Redesigning a nanobody against a Thermoplasma PRC-barrel protein

The target was a PRC-barrel domain-containing protein from Thermoplasma: MSSFEAYTIENLRGKYVYTNKGIFVGQVSDVILDFDNNVVHGLFIAKTNEKLVKDGDPISIPYNYVRSIGDIIILKSFPDLMHI

The starting nanobody, numbered sequentially along its chain, was: QVQLVESGGGLVQAGGSLRLSCAASGRTSSIYAMGWFRQAPGKEREIVGAINRIIGRTYYADSVRGRVTISRDYAQNTVYLQMNSLKPEDTAVYYCAANDNPWLAFSRYEGNYDYWGQGTQVTVSS

Computed backbone of the complex, before any changes:
Amino acid sequence: MSSFEAYTIENLRGKYVYTNKGIFVGQVSDVILDFDNNVVHGLFIAKTNEKLVKDGDPISIPYNYVRSIGDIIILKSFPDLMHI
Amino acid sequence: QVQLVESGGGLVQAGGSLRLSCAASGRTSSIYAMGWFRQAPGKEREIVGAINRIIGRTYYADSVRGRVTISRDYAQNTVYLQMNSLKPEDTAVYYCAANDNPWLAFSRYEGNYDYWGQGTQVTVSS
């Protein structure tokens, strides 16, 4: 979690993100960087699944919630963002 | 743990401009998004706009779109609301708000903000 690799940004943008239960969240629009600590801060999703996020609003997924990255991104867990 | 102080309010003529400031202090490293809200006399508090403090992406309510700009100053933990082409209907108490929920890129819903300033009065004369 404390390190950043430059090629990871390009590999992340455009990937589809799913919850730990296999529910589609959205597509990575951008990667949020913490330049002060040289780490990835999070993944920005501009348009989200309305069944998971009220009104399909944009979210930032904290990077420590990413379980795995392959052809798709799977999260460790997903908070209740419908009752906000 | 986070304190917000608005400044820059005052009396301005219609068509004029005004810049509000929101200075954050305390545990500011936990602040992810900041928003500007306003409440006119006898009305419910409404969003003006919001900014993601890290990436600078903004949201503006339709009633002010094209007339306001939210910007930030990393060094001073300060967010600004530049208001142009002011109208009497913009008369309100303006509040700065912040959240520490990293999942909310920014939020237009006042219930998602945990920290609030005391407000600064803006009065637009006709």
């Amino acid at each position: 979690m404390s390190s950043f690799e430059a090629y990871t940004i390009e590999n992340l943008r455009g990937k589809y993100v799913y919850t730990n239960k296999g529910i589609f969240v959205g597509q990575v629009s951008d990667v949020i960087l913490d330049f002060d600590n040289n780490v990835v801060h999070g993944l920005f999703i501009a348009k989200t699944n309305e069944k998971l996020v009220k009104d399909g609003d944009p979210i930032s997924i904290p990077y420590n919630y990413v379980r795995s990255i392959g052809d798709i991104i799977i999260l460790k867990s997903f908070p209740d963002l419908m009752h906000i | 743990q986070v304190q917000l102080v608005e400044s820059g309010g005052g009396l301005v003529q219609a068509g004029g401009s005004l810049r509000l400031s929101c200075a954050a202090s305390g545990r500011t490293s936990s602040i992810y998004a900041m928003g500007w809200f306003r409440q006119a006399p006898g009305k419910e508090r409404e969003i003006v706009g919001a900014i993601n403090r890290i990436i600078g992406r903004t949201y503006y309510a339709d009633s002010v779109r094209g007339r306001v700009t939210i910007s930030r100053d990393y060094a001073q933990n300060t967010v600004y609301l530049q208001m142009n082409s002011l109208k009497p209907e913009d008369t309100a108490v303006y509040y700065c708000a912040a959240n520490d929920n990293p999942w909310l890129a920014f939020s237009r819903y006042e219930g998602n903000y945990d920290y609030w300033g005391q407000g600064t009065q803006v009065t637009v004369s006709s």

All structures and binding effects described here came from computation, not from experiment.

1. The first variant, p.Pro102Val/p.Arg108Asn, changed the binder's CDR3 loop. In the starting design, the initial reference, Pro102 rested on target Pro62 and Arg108 formed salt bridges with target Asp55 and Asp57. The pair was predicted to be strongly deleterious, and no reliable binding pose emerged. Valine lacks proline's backbone constraint and asparagine lacks arginine's reach and charge, so either could have been responsible.

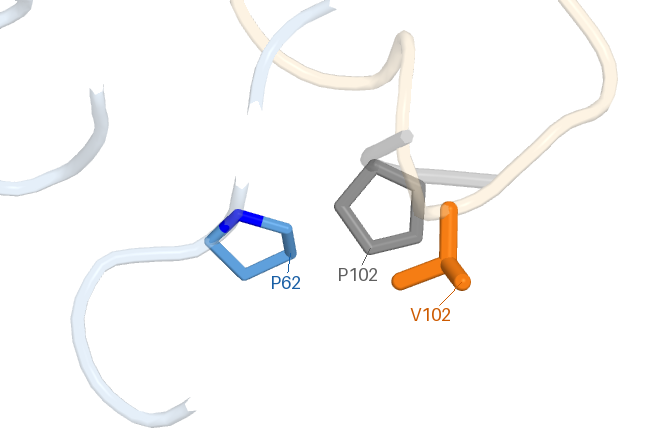
The p.Pro102Val substitution beside target Pro62, with the old side chain gray, the new one orange and target residues blue, as in all close-ups. In every panel, a dashed line is a polar contact in that particular model; the discussion ignores those that don't recur across predictions.

2. In p.Arg57Leu/p.Tyr109Phe, the outgoing CDR2 arginine lay against target Phe44, while the CDR3 tyrosine packed on target Lys54 and hydrogen-bonded to target Asp55. This variant was computed to be unfavorable. Its placement was too uncertain to read contacts from, but phenylalanine has no hydroxyl to offer an aspartate, which may have contributed.

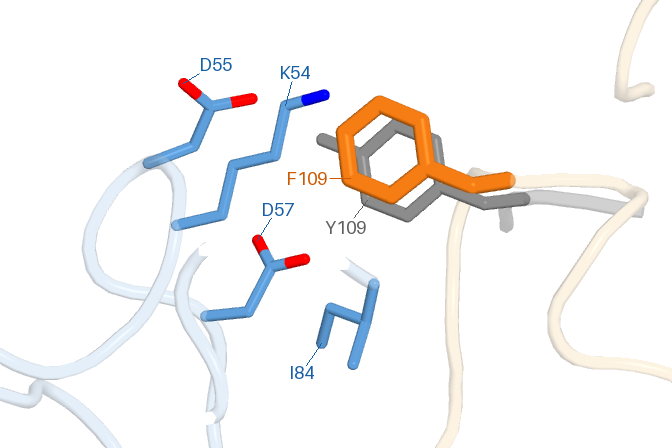
The p.Tyr109Phe substitution near target Lys54, Asp55, Asp57 and Ile84.

3. Next came p.Ala105Ile/p.Ser107Gly in CDR3. Ala105 sat against target Phe44, Pro58 and Ile59, whereas Ser107 had no stable contact. The combination was predicted to boost binding and became the reference. Ile105 kept alanine's partners and added target Ser60, while Gly107 remained unengaged. Elsewhere, binder Arg53 gained salt bridges to target Asp34 and Asp36, and binder Ile54 met that same Asp34, although binder Ile55 and Phe106 left target Phe44 and Pro58, respectively. A branched side chain plausibly filled this hydrophobic patch better, but glycine may also have helped the loop settle.

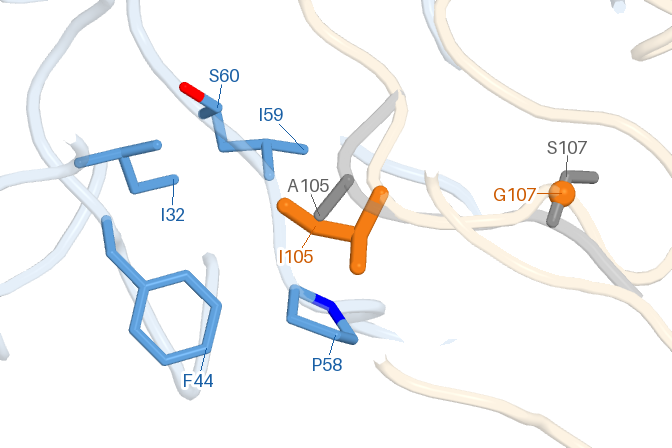
The p.Ala105Ile/p.Ser107Gly substitutions with target Ile32, Phe44, Pro58, Ile59 and Ser60.

4. The variant p.Arg53Leu/p.Tyr109Met replaced the CDR2 arginine paired with target Asp34 and Asp36, and the tyrosine engaging target Lys54 and Asp55. It was predicted to diminish binding. Neither new residue held a lasting contact. Binder Ile54 also slipped off target Asp34 and His41, and binder Pro102 lost a backbone hydrogen bond to that histidine. Nonpolar side chains were probably poor partners for these acidic sites.

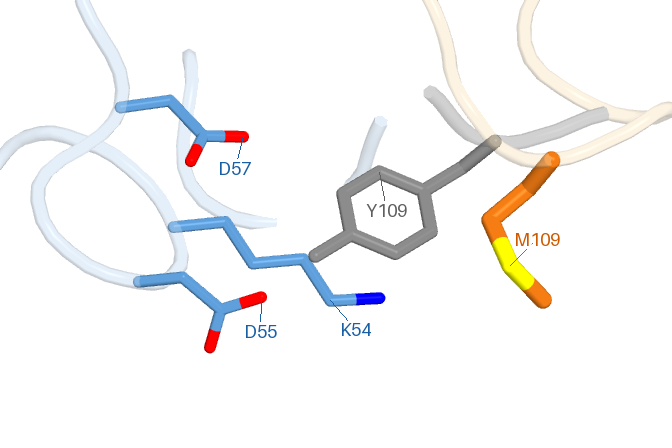
The p.Tyr109Met substitution near target Lys54, Asp55 and Asp57.

5. With p.Arg57Ser/p.Ile105Val, both side chains shrank. Binder Arg57 by now only grazed target Phe44, while Ile105 covered target Phe44, Pro58, Ile59 and Ser60. The change was predicted to be neutral, and the reference stayed. Ser57 made no persistent contact, and Val105 gave up only target Ser60. The arginine seemed dispensable, and valine apparently preserved the hydrophobic packing that mattered.

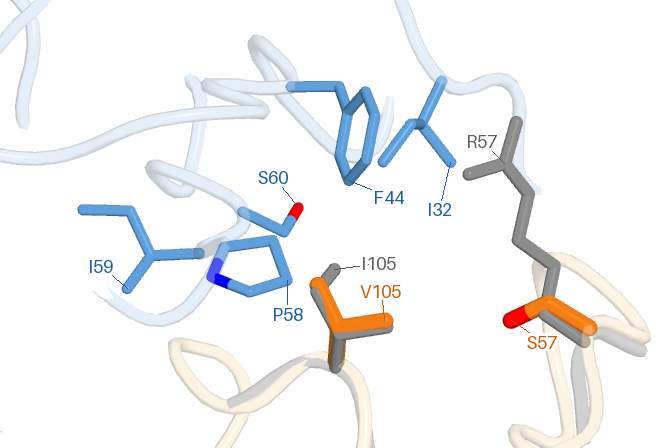
The p.Arg57Ser/p.Ile105Val substitutions with target Ile32, Phe44, Pro58, Ile59 and Ser60.

6. The substitutions p.Tyr32Phe/p.Trp103Arg involved CDR1 and CDR3. Tyr32 leaned on target His41. Trp103 nestled among target Ile59, Ile61, Pro62, Tyr65, Phe78, Pro79 and Leu81, with its backbone hydrogen-bonded to that of target Ser60. The result was computed to be highly unfavorable, with no trustworthy pose. Placing a charged, flexible arginine in a hydrophobic pocket that had held a broad aromatic ring was the likelier problem.

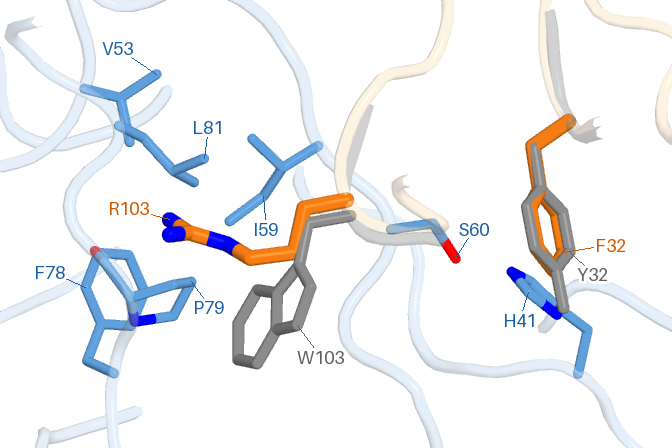
The p.Tyr32Phe/p.Trp103Arg variant laid onto the reference pose, with target His41, Ile59, Ser60, Phe78, Pro79 and Leu81.

7. In p.Tyr32Phe/p.Gly111Asp, the tyrosine on target His41 was replaced again, along with a CDR3 glycine that brushed target Ile84. The predicted effect was neutral, leaving the reference in place. Phe32 still packed on the histidine, Asp111 remained peripheral, and binder Pro102 gained a backbone hydrogen bond to target Ser60. A ring without the hydroxyl appeared sufficient at position 32, which pointed to the tryptophan substitution as the source of the previous variant's loss.

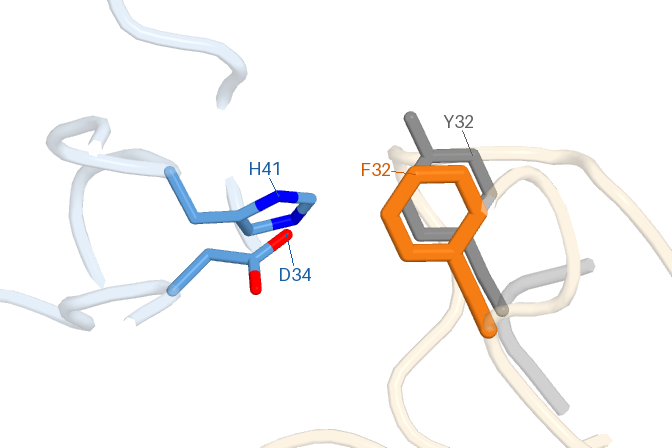
The p.Tyr32Phe substitution beside target Asp34 and His41.

8. The CDR3 pair p.Phe106Leu/p.Asn112Gly exchanged a phenylalanine that lacked a steady partner and an asparagine that packed on target Ile84. It was predicted to be beneficial and was adopted as the reference. Leu106 settled against target Asp57 and Pro58, while Gly112 only skimmed target Ile84. The smaller leucine may have suited that target loop, or glycine may have eased the CDR3 backbone; the shares could not be separated.

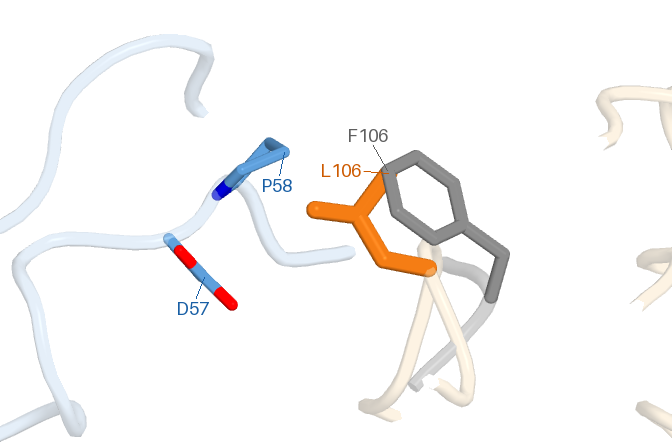
The p.Phe106Leu substitution beside target Asp57 and Pro58.

9. Aromatic rings entered CDR3 with p.Pro102Tyr/p.Leu104Phe. Pro102 had packed on target Pro62 and made a backbone hydrogen bond to target His41, while Leu104 had glanced off target Leu81 and Ile84. The variant was predicted to diminish binding sharply. Yet Tyr102 spread over target His41, Gly42, Ser60, Ile61 and Pro62, hydrogen-bonding to the histidine and serine, and Phe104 packed on target Leu81 and Ile84. Binder Tyr32 and Ile54 lost target His41, with Ile54 moving onto target Ile32. The added bulk may have displaced useful neighbors and, as in the first variant, losing proline may have loosened the loop.

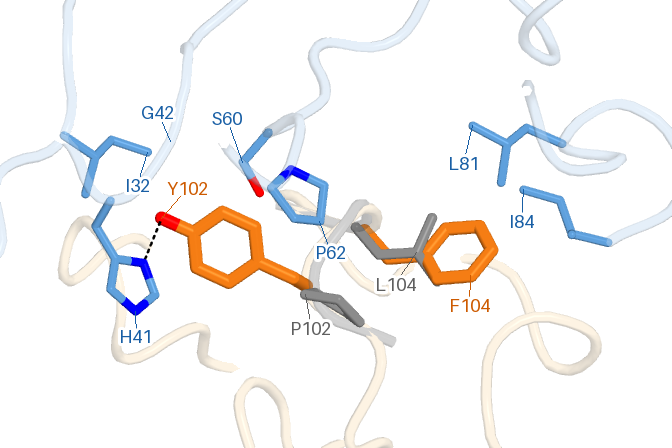
The p.Pro102Tyr/p.Leu104Phe substitutions among target His41, Gly42, Ser60, Pro62, Leu81 and Ile84.

10. For p.Tyr109His/p.Gly112Ile, the departing tyrosine packed on target Lys54 and Ile84 and hydrogen-bonded to target Asp55, while the glycine had minimal contact with target Ile84. These substitutions were computed to be strongly unfavorable. His109 hydrogen-bonded to target Asp55 and Asp57 but lost the tyrosine's packing, and Ile112 took up target Ile84. Binder Ile105 and Leu106 both let go of target Pro58, and Leu106 also left target Asp57. The new contacts seemed to come at the price of a shifted CDR3.

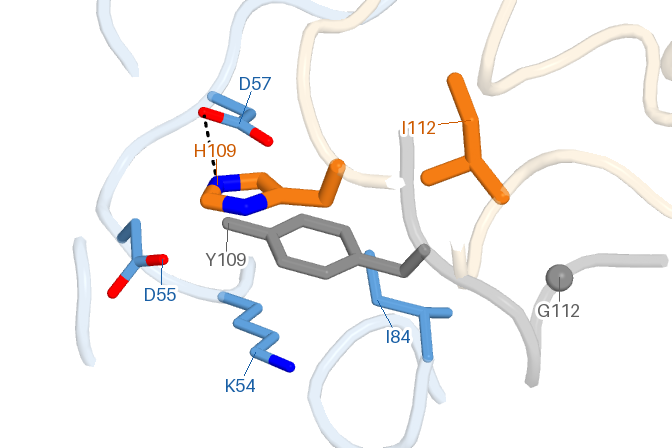
The p.Tyr109His/p.Gly112Ile substitutions near target Lys54, Asp55, Asp57 and Ile84.

11. The variant p.Ile55Gly/p.Leu104Ile removed a CDR2 side chain resting on target Ile32 and reshaped a CDR3 side chain at the fringe of target Leu81 and Ile84. It was predicted to leave binding about the same and was not kept. Gly55 had no stable partner, and Ile104 just reached target Leu81. Binder Ile54 moved onto target Ile32, perhaps compensating for its neighbor.

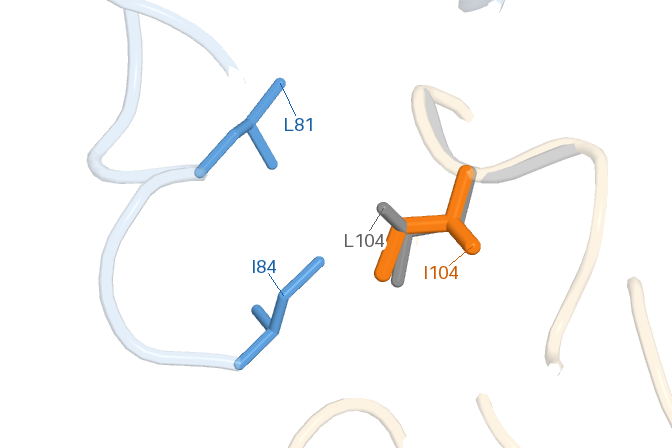
The p.Leu104Ile substitution near target Leu81 and Ile84.

12. In p.Trp103Gln/p.Arg108Lys, the substitutions fell on the tryptophan in the target's hydrophobic pocket and the arginine bridging target Asp55 and Asp57. The outcome was predicted to be severely deleterious, and the complex could not be modelled with confidence. Lysine retained the positive charge, whereas glutamine offered little of tryptophan's nonpolar surface. An underfilled pocket was therefore the more plausible cause, though lysine's different geometry could have added to it.

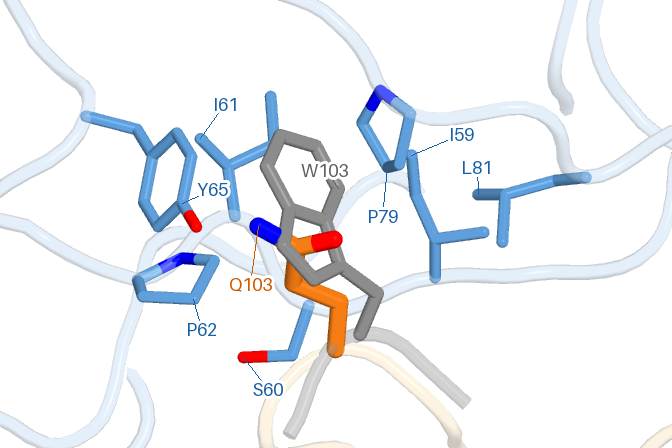
The p.Trp103Gln substitution laid onto the reference pose, with target Ile59, Ser60, Ile61, Pro62, Tyr65, Pro79 and Leu81.

13. The pair p.Asn99Ser/p.Leu104Ile altered CDR3 where Asn99 had no regular target contact and Leu104 lightly touched target Leu81 and Ile84. It was computed to be favorable and became the reference. Neither Ser99 nor Ile104 engaged the target consistently, so the contacts did not explain the gain. An effect on the loop's own shape was one possibility.

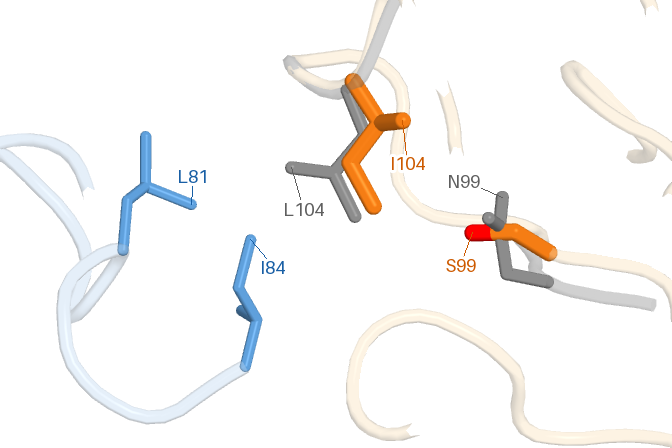
The p.Asn99Ser/p.Leu104Ile substitutions with target Leu81 and Ile84.

14. With p.Ile105Leu/p.Tyr109Phe, the changes affected the isoleucine on target Phe44, Pro58, Ile59 and Ser60, and the tyrosine engaging target Lys54, Asp55 and Ile84. The variant was predicted to be deleterious. Leu105 kept the old partners and added target Ile32. Phe109 packed on the tyrosine's partners but made no hydrogen bond, and binder Leu106 lost target Asp57. The missing hydroxyl was a suspect shared with the second variant, although leucine's different branching might also have mattered.

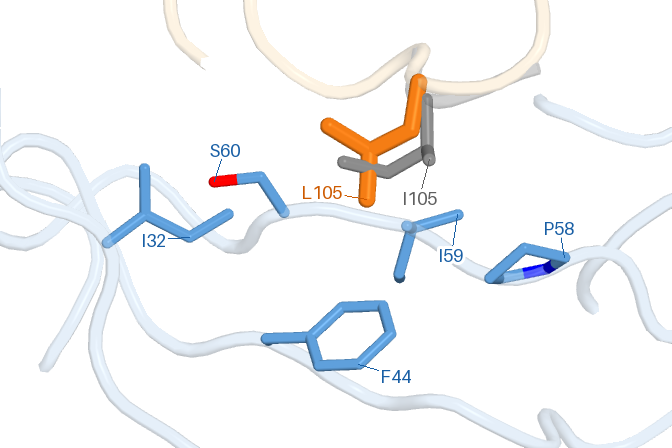
The p.Ile105Leu substitution among target Ile32, Phe44, Pro58, Ile59 and Ser60.

15. The variant p.Leu106Phe/p.Gly112Asn restored the starting residues where Leu106 lay on target Asp57 and Pro58 and Gly112 grazed target Ile84. This reversal was predicted to diminish binding, in agreement with the eighth variant. Phe106 and Asn112 had the same partners as the residues they replaced, so the difference may have lain in finer fit or backbone freedom.

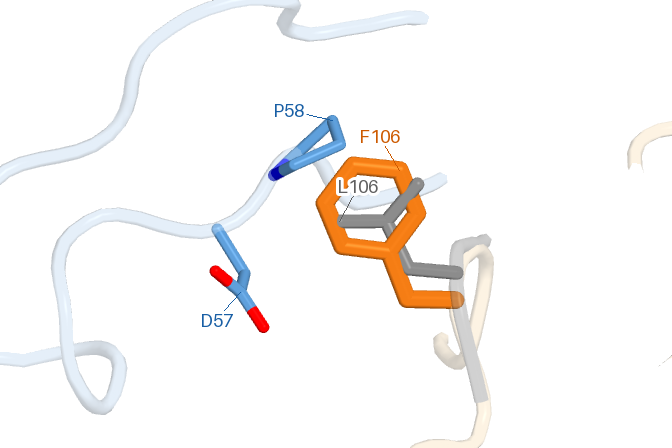
The p.Leu106Phe substitution beside target Asp57 and Pro58.

16. In p.Leu106Met/p.Tyr109Asp, the leucine on target Asp57 and Pro58 gave way to a more flexible chain, and the tyrosine at target Lys54, Asp55 and Ile84 to an acid. The combination was computed to be unfavorable. Met106 kept leucine's contacts. Asp109 formed a salt bridge with target Lys54, packed on target His83 and Ile84, and made a backbone hydrogen bond with the latter, which binder Ile104 also reached. These gains apparently did not offset losing the ring and its bond to target Asp55, though methionine may have shared the cost.

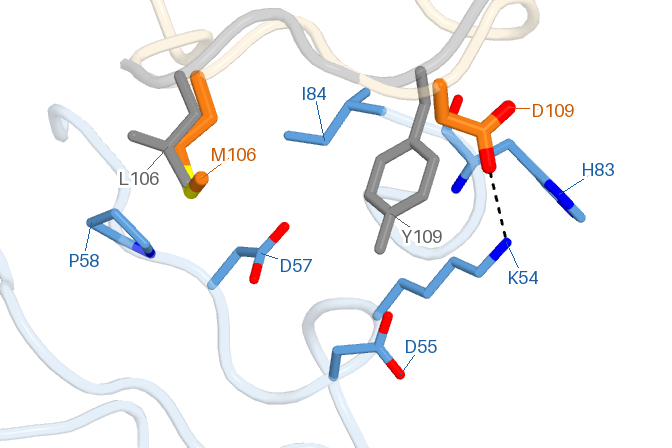
The p.Leu106Met/p.Tyr109Asp substitutions with target Lys54, Asp55, Asp57, Pro58, His83 and Ile84.

The best design overall was the thirteenth variant, carrying p.Asn99Ser/p.Leu104Ile/p.Ala105Ile/p.Phe106Leu/p.Ser107Gly/p.Asn112Gly, all in CDR3. It had a confidently modelled interface and was predicted to bind far better than the starting nanobody.

Its sequence was: QVQLVESGGGLVQAGGSLRLSCAASGRTSSIYAMGWFRQAPGKEREIVGAINRIIGRTYYADSVRGRVTISRDYAQNTVYLQMNSLKPEDTAVYYCAASDNPWIILGRYEGGYDYWGQGTQVTVSS

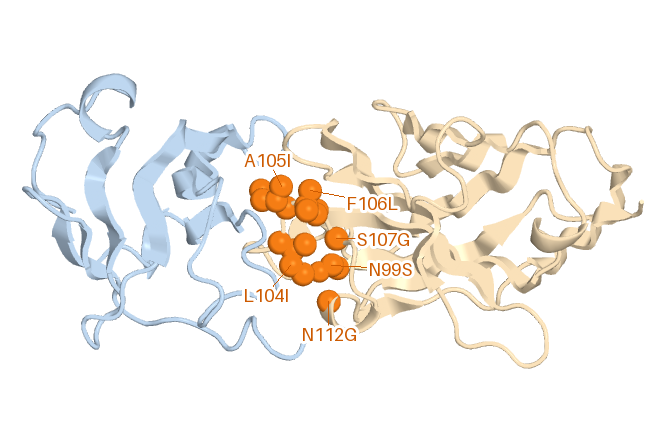
The whole final complex, with the target pale blue, the binder pale orange and side chains that differ from the start as orange spheres.

The predictions favored a binder anchored by Trp103 in the target's hydrophobic pocket, with a backbone hydrogen bond to target Ser60 and a rigid Pro102 alongside. They preferred isoleucine or valine at binder position 105, over target Phe44, Pro58 and Ile59, and Leu106 on target Asp57 and Pro58 in combination with Gly112. Around this core, the target's acidic residues suited arginines: binder Arg108 for Asp55 and Asp57, and binder Arg53 for Asp36. Binder Tyr109 supplied both a ring for target Lys54 and Ile84 and a hydrogen bond to target Asp55. Target His41 was covered by binder Ile54 and an aromatic residue at position 32, while binder positions 55, 57 and 111 looked more forgiving.

Because substitutions came in pairs, individual preferences remained inferences. Still, the predictions argued against polar residues at binder position 103, replacing Pro102 or Tyr109, and removing the charge opposite the target's aspartates. They also cautioned against choosing side chains simply for extra contacts, since several variants gained new partners yet were computed to bind less well.